Side-chain changes in a minibinder against a Weissella Nudix hydrolase domain-containing protein

The target is a Nudix hydrolase domain-containing protein from Weissella, possibly a single domain of it.

Target sequence: MMVMENYFKALREKIGHDEIIMPGVAGVLFDATRTKVLLEKRGDGEVGWSLVAGMQNLGESSVTTIIREFKEEAGIDVAVTALIGVDSNFHHTFPSGDQAQIPMTLYEVKQTGGELRADGDETLSLEFVPLADNPKMYNIQHQLVIDQLQRRAPYGWFF

Starting binder sequence: MTLRDENGKPSDEVFDLIAAAYRKALEDDASDEELEALKRAYVDAENGRAPVEDAVALQQEVLAR

Folding the sequences together gives this model.
Amino acid sequence: MMVMENYFKALREKIGHDEIIMPGVAGVLFDATRTKVLLEKRGDGEVGWSLVAGMQNLGESSVTTIIREFKEEAGIDVAVTALIGVDSNFHHTFPSGDQAQIPMTLYEVKQTGGELRADGDETLSLEFVPLADNPKMYNIQHQLVIDQLQRRAPYGWFF
Amino acid sequence: MTLRDENGKPSDEVFDLIAAAYRKALEDDASDEELEALKRAYVDAENGRAPVEDAVALQQEVLAR
């Protein structure tokens, strides 16, 4: 997103690589049986599956963020149906040396329109992947979501 | 097992180990605090704030229960 690019780029020019807090949002879309979740293969060379996710833009709510990300990455319209939880204890150092703590708001969503399609650039493919396959996620934050989803614990998770 | 990748971060084997340990802890009805401790040890190792060996020791302890 252009707004996110300009904001974080301008901030990094002022602060260098110092750790900042970068709010993120991720979404869980189940198939009809609720045994599979929509996952994507990233176009940035990271190995493993990803949830549909992205950073919250300046001026956006987290709900607006996840709706936008599903449209951009998966080509579909969604509505948020539940707050699953918040993961606030994830720290990441990007290849650039930039550091971030990335609190993630995790939503369940349902499809309300559109047809699934990967954009072919940022998202190379989309697939409903069985939770029981223990899919390997590209980072620990997403991996622990998949693991906890399998136990079907009540929502309201805090990490 | 190989503990570190070429950049000194936890190897793919250690990533698989935390995933297995976390799943076992969930099966055992571990508290939120215990689950957070597993995650924290791995995240600290990934970001160079603690030795990978500390994360692995905790993961193996959980798996041995």
């Amino acid at each position: 997103m252009m707004v996110m690019e300009n904001y974080f780029k301008a901030l990094r020019e002022k602060i260098g690589h110092d750790e900042i807090i970068m709010p993120g949002v991720a979404g869980v879309l189940f198939d009809a049986t609720r045994t599979k979740v929509l996952l994507e293969k990233r176009g940035d060379g990271e190995v493993g599956w990803s949830l549909v996710a992205g950073m919250q833009n300046l001026g956006e709510s987290s709900v607006t963020t996840i709706i936008r990300e599903f449209k951009e990455e998966a080509g579909i319209d969604v509505a948020v149906t539940a707050l699953i939880g918040v993961d606030s204890n994830f720290h990441h150092t990007f290849p650039s040396g930039d550091q971030a703590q990335i609190p993630m708001t995790l939503y369940e969503v349902k499809q309300t329109g559109g047809e699934l399609r990967a954009d072919g650039d940022e998202t190379l493919s989309l697939e409903f992947v069985p939770l029981a396959d223990n899919p390997k996620m590209y980072n620990i934050q997403h991996q622990l979501v998949i693991d906890q989803l399998q136990r079907r614990a009540p929502y309201g998770w805090f990490f | 097992m190989t503990l570190r990748d070429e950049n000194g971060k936890p190897s793919d084997e250690v990533f698989d180990l935390i995933a297995a340990a976390y799943r076992k802890a969930l099966e055992d009805d571990a508290s939120d605090e215990e689950l957070e401790a597993l995650k924290r040890a791995y995240v600290d190792a990934e970001n160079g704030r603690a030795p990978v060996e500390d994360a692995v020791a905790l993961q193996q302890e959980v798996l041995a229960r």

All structures here were computed, and every verdict on binding is a prediction drawn from them rather than a measurement.

The first variant was D32->E, in the binder's second helix, where the aspartate only grazed the target's F158. The change was predicted to be neutral for affinity, and the starting binder remained the best design so far. Glutamate also just brushed F158, while the binder's E27 lost its packing against target R151. Lengthening a peripheral side chain while keeping its charge apparently mattered little.

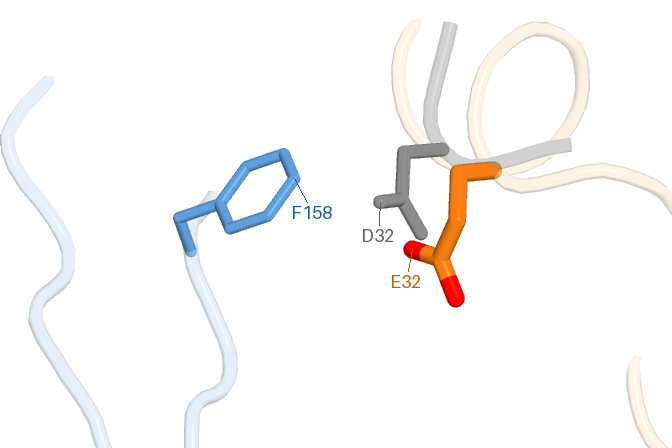
D32->E beside target F158, with the old side chain in gray, the new one in orange and the target in blue. Here and below, any dashes link polar atoms that lie close in one sampled model; the discussion ignores those that don't recur across predictions.

L26->E changed a leucine in the first helix that lay against the target's D147, Q148 and R151. The complex was predicted to be much looser than with the best design so far. The variant could not be placed reliably on the target. Leucine probably covers the hydrocarbon parts of these polar side chains, where a carboxylate would be costly to bury.

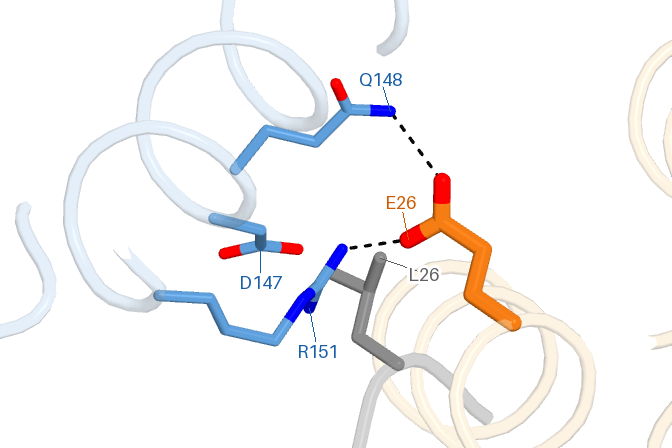
L26->E with target D147, Q148 and R151.

Y42->A removed a ring in the second helix that rested on the target's I140. This binder was predicted to grip the target worse, and the change was dropped. Alanine still reached I140, but contacts shifted elsewhere. Among the gains was a salt bridge from binder D29 to target R151, and among the losses was the hydrogen bond from binder K39 to the backbone of target N89. The ring likely covers I140 better than a methyl group can.

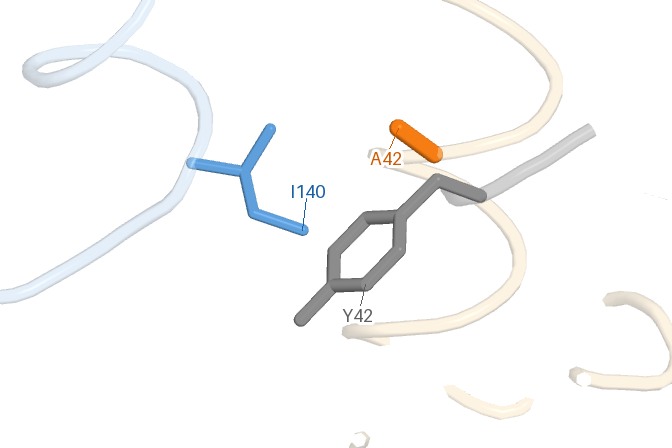
Y42->A with target I140.

D32->L put a hydrophobic residue in place of the aspartate that skimmed target F158. It was predicted to reduce affinity and was not kept. Leucine did settle against F158, so the contacts do not explain the decline. Since glutamate was tolerated, this position may prefer an acidic or polar residue.

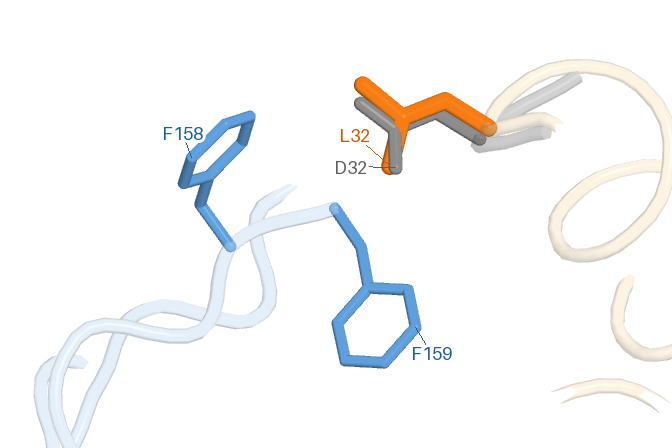
D32->L with target F158 and F159, the old binder laid onto the new pose.

F15->R replaced a first-helix phenylalanine nestled against the target's K136, N139, I140 and Q143. The modelled complex was likely far looser than with the best design so far. No dependable binding arrangement emerged. The ring probably supplies a broad nonpolar surface that a flexible, charged side chain cannot match.

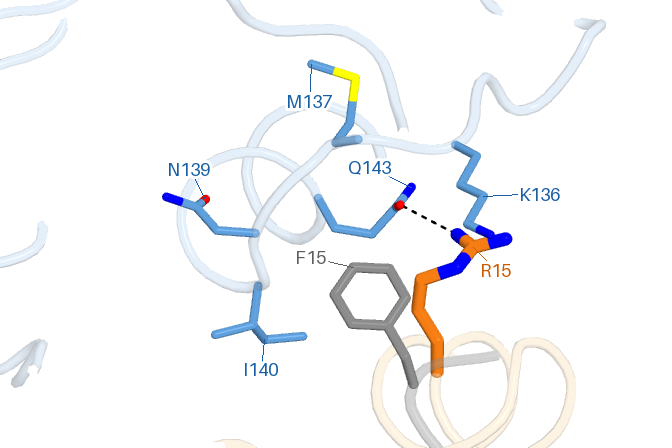
F15->R with target K136, M137, N139, I140 and Q143.

E27->A shortened a first-helix glutamate that leaned on the target's R151 and formed a salt bridge with it. The binder was predicted to grip the target better, and this variant became the best design so far. Alanine made no lasting contact with the target, so the contacts do not account for the gain. An exposed salt bridge can be worth little, and alanine's preference for helices may have steadied the binder.

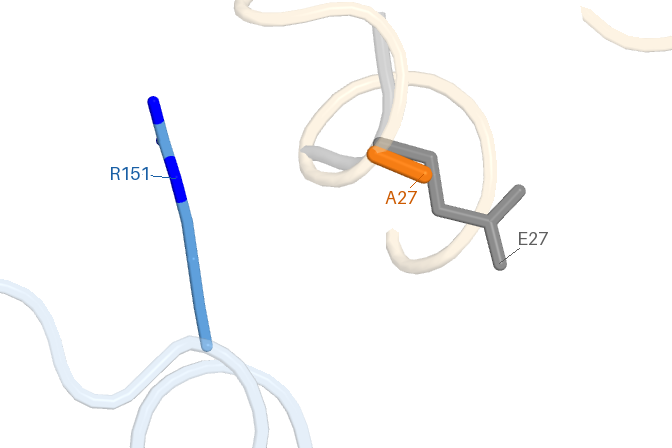
E27->A with target R151.

L26->D, made with A27 now in place, changed the leucine lying against target D147, Q148 and R151. It was predicted to reduce affinity sharply. Aspartate formed a salt bridge with R151 but no longer reached D147 or Q148. The binder's A19 also lost contact with target Q143, and its R23 lost packing against N134 and D147. A charge pair apparently could not replace leucine's nonpolar fit.

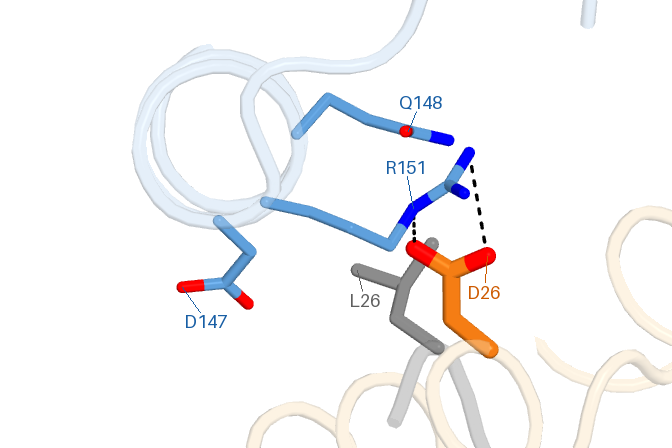
L26->D with target D147, Q148 and R151.

L26->F offered the same target residues, D147, Q148 and R151, an aromatic ring in place of leucine. The complex was expected to be much looser than with the best design so far. Its geometry was too uncertain to read contacts from. Hydrophobicity alone seemed insufficient here, perhaps because the larger, rigid ring did not fit the space.

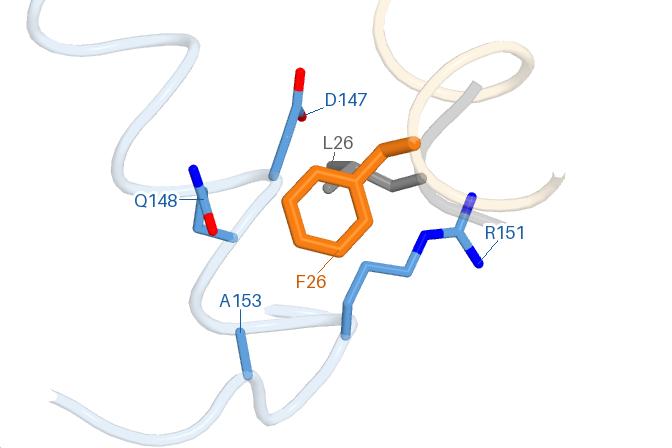
L26->F with target D147, Q148, R151 and A153.

D12->I changed a first-helix aspartate that had only slight contact with the target's K136. This binder was predicted to grip the target far worse. Isoleucine stayed just as marginal to K136, and binder A19 came away from target Q143. These small differences hardly explain so large a drop. Aspartate may help by offsetting the lysine's charge or by stabilizing the start of the helix.

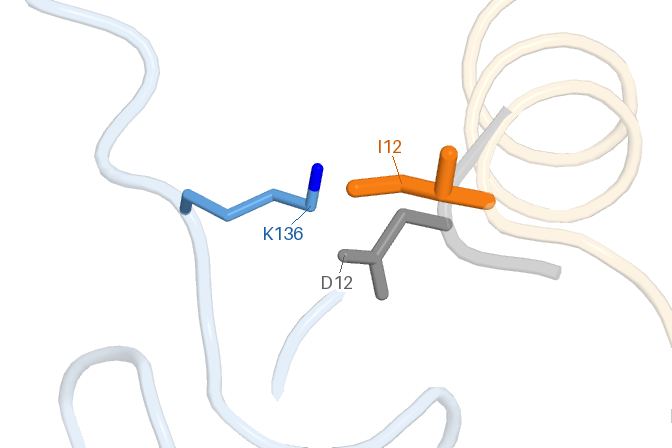
D12->I with target K136.

R23->Y replaced a first-helix arginine that lay along the target's N134 and D147 and made a salt bridge to D147. The prediction was a large loss of affinity. The model gave no trustworthy placement of the binder. Tyrosine cannot pair charges with D147, which suggests that this salt bridge mattered more than the one removed at position 27.

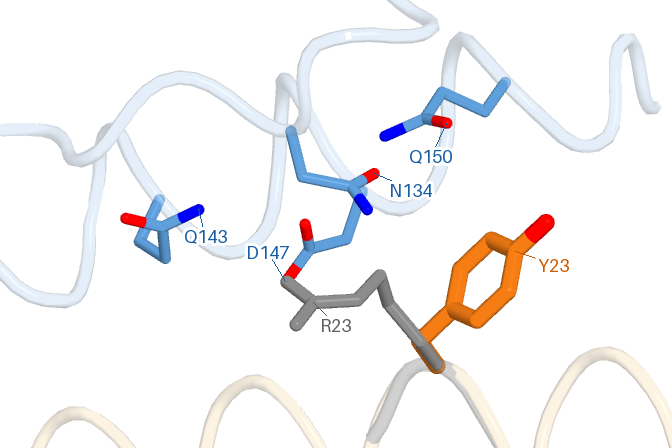
R23->Y with target N134, Q143, D147 and Q150, the variant laid onto the earlier design's pose.

Y22->R changed a first-helix tyrosine that sat against the target's L144 and Q148 and hydrogen-bonded to Q148. The complex was predicted to be far looser than with the best design so far. How this variant would dock remained unresolved. Arginine can donate hydrogen bonds, but it is probably a poor substitute for an aromatic ring against L144.

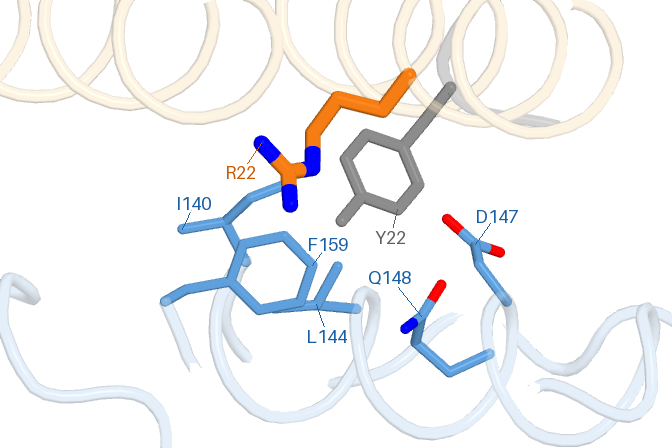
Y22->R with target I140, L144, D147, Q148 and F159.

Y22->N put a small, neutral amide in place of the same tyrosine, the partner of target L144 and Q148. The binder was expected to grip the target much worse. Asparagine still touched L144 but lost Q148 altogether, and the binder's loop residue R49 lost a hydrogen bond to target H91. Taken with the arginine result, this suggests that the site needs both tyrosine's ring and its reach to Q148.

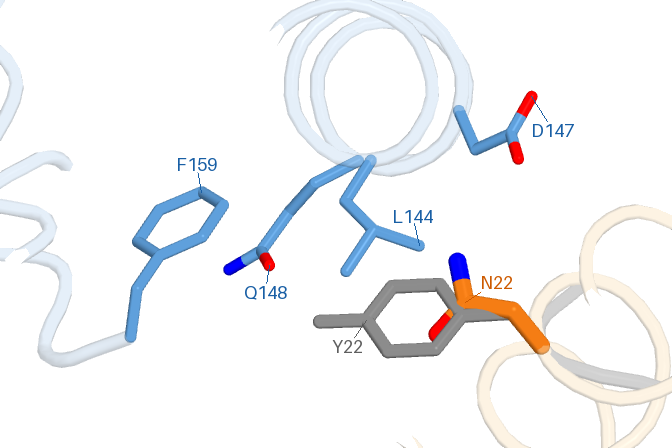
Y22->N with target L144, D147, Q148 and F159.

F15->D introduced an acid where phenylalanine met target K136, N139, I140 and Q143. This was predicted to be a strongly affinity-reducing change. The binder found no well-defined position on the target, despite the chance to pair with K136. Both charges had now fared badly here, pointing to the ring's nonpolar packing as the likely requirement.

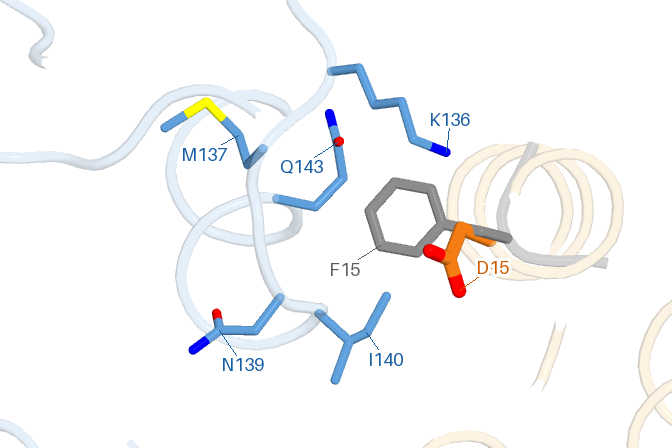
F15->D with target K136, M137, N139, I140 and Q143.

E36->R reversed the charge of a second-helix glutamate that hydrogen-bonded to the target's N89. The complex was predicted to be much tighter, and the variant, carrying both A27 and R36, became the best design so far. Arginine lay against target F158 and F159 and hydrogen-bonded to the backbone of F158. Elsewhere, binder D12 gained a salt bridge to target K136, while binder R49 lost its packing against H91. Arginine probably suits this spot because it can lie along aromatic rings while donating a hydrogen bond. The nearby carboxylate at the end of the target chain may also favor a positive charge.

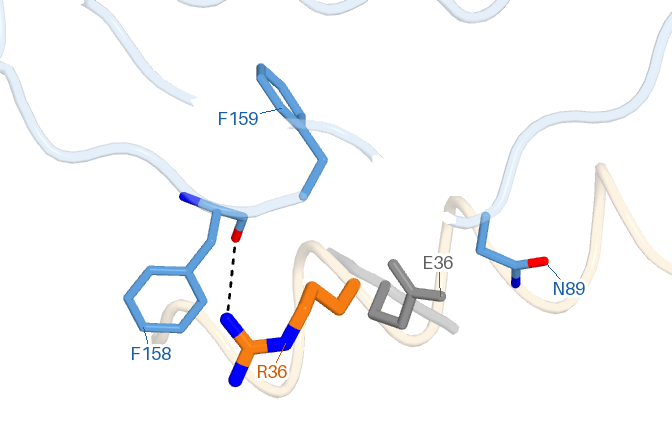
E36->R with target N89, F158 and F159.

R36->F exchanged that arginine, with its contacts to target F158 and F159 and its backbone hydrogen bond, for an aromatic residue. The binder was predicted to grip the target far worse, so arginine stayed. Phenylalanine touched F159 but lost both the packing and the hydrogen bond at F158. Arginine's length and charged tip therefore seemed to offer something that ring contact alone could not.

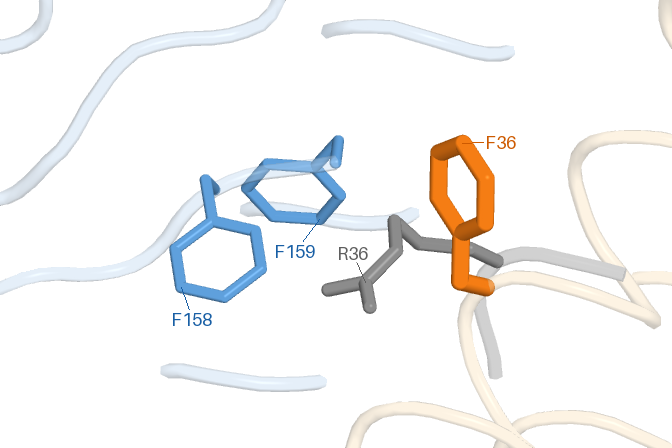
R36->F with target F158 and F159.

L26->Q placed a neutral polar side chain where leucine now rested on target Q148 and R151. It was predicted to lower affinity greatly and was set aside. Glutamine hydrogen-bonded to Q148 and still touched R151, but binder Y22 lost its own hydrogen bond to Q148. The binder's D12 salt bridge to K136 and A19 contact with Q143 also disappeared. Glutamine may have competed with Y22, though the results across this position point more simply to a need for leucine's shape and nonpolar character.

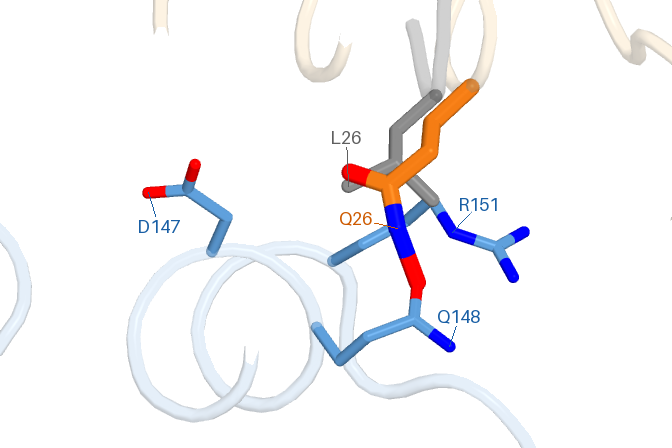
L26->Q with target D147, Q148 and R151.

The best design overall was E27->A + E36->R. It was predicted to bind far better than the starting binder, and its interface was modelled with confidence.

Final binder sequence: MTLRDENGKPSDEVFDLIAAAYRKALADDASDEELRALKRAYVDAENGRAPVEDAVALQQEVLAR

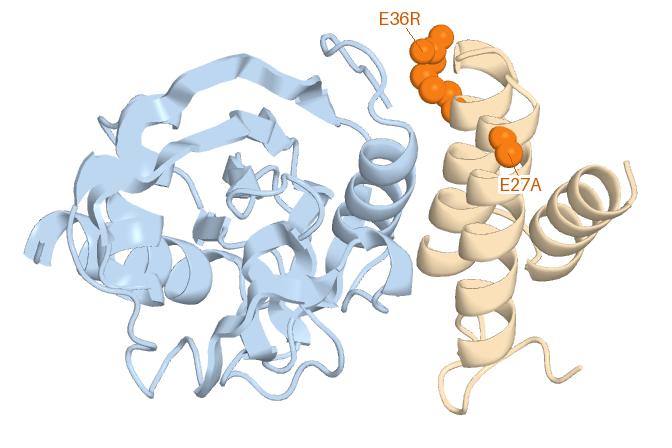
The final complex, with the target in pale blue, the binder in pale orange and the side chains that differ from the start as orange spheres.

For this target, the predictions favor a first helix with an aromatic F15 against the target's K136, N139, I140 and Q143, a tyrosine at 22 spanning L144 and Q148, a positive R23 paired with D147, and a leucine at 26 against Q148 and R151. On the second helix, they favor arginine at 36 against the target's F158 and F159, and tyrosine over alanine at 42, above I140. At the edges, they favor keeping acids at binder positions 12 and 32, and alanine over glutamate at 27. The binder's D16 and K39 also formed salt bridges in the final model, with target K136 and D87 respectively, but were never varied.

The predictions argue against charge at binder position 15, against losing the ring at 22, against polar or bulkier residues at 26, and against swapping either R23 or R36 for an aromatic. They also discourage adding hydrophobic residues at 12 or 32, or giving up a well-fitted nonpolar side chain for a new salt bridge or hydrogen bond.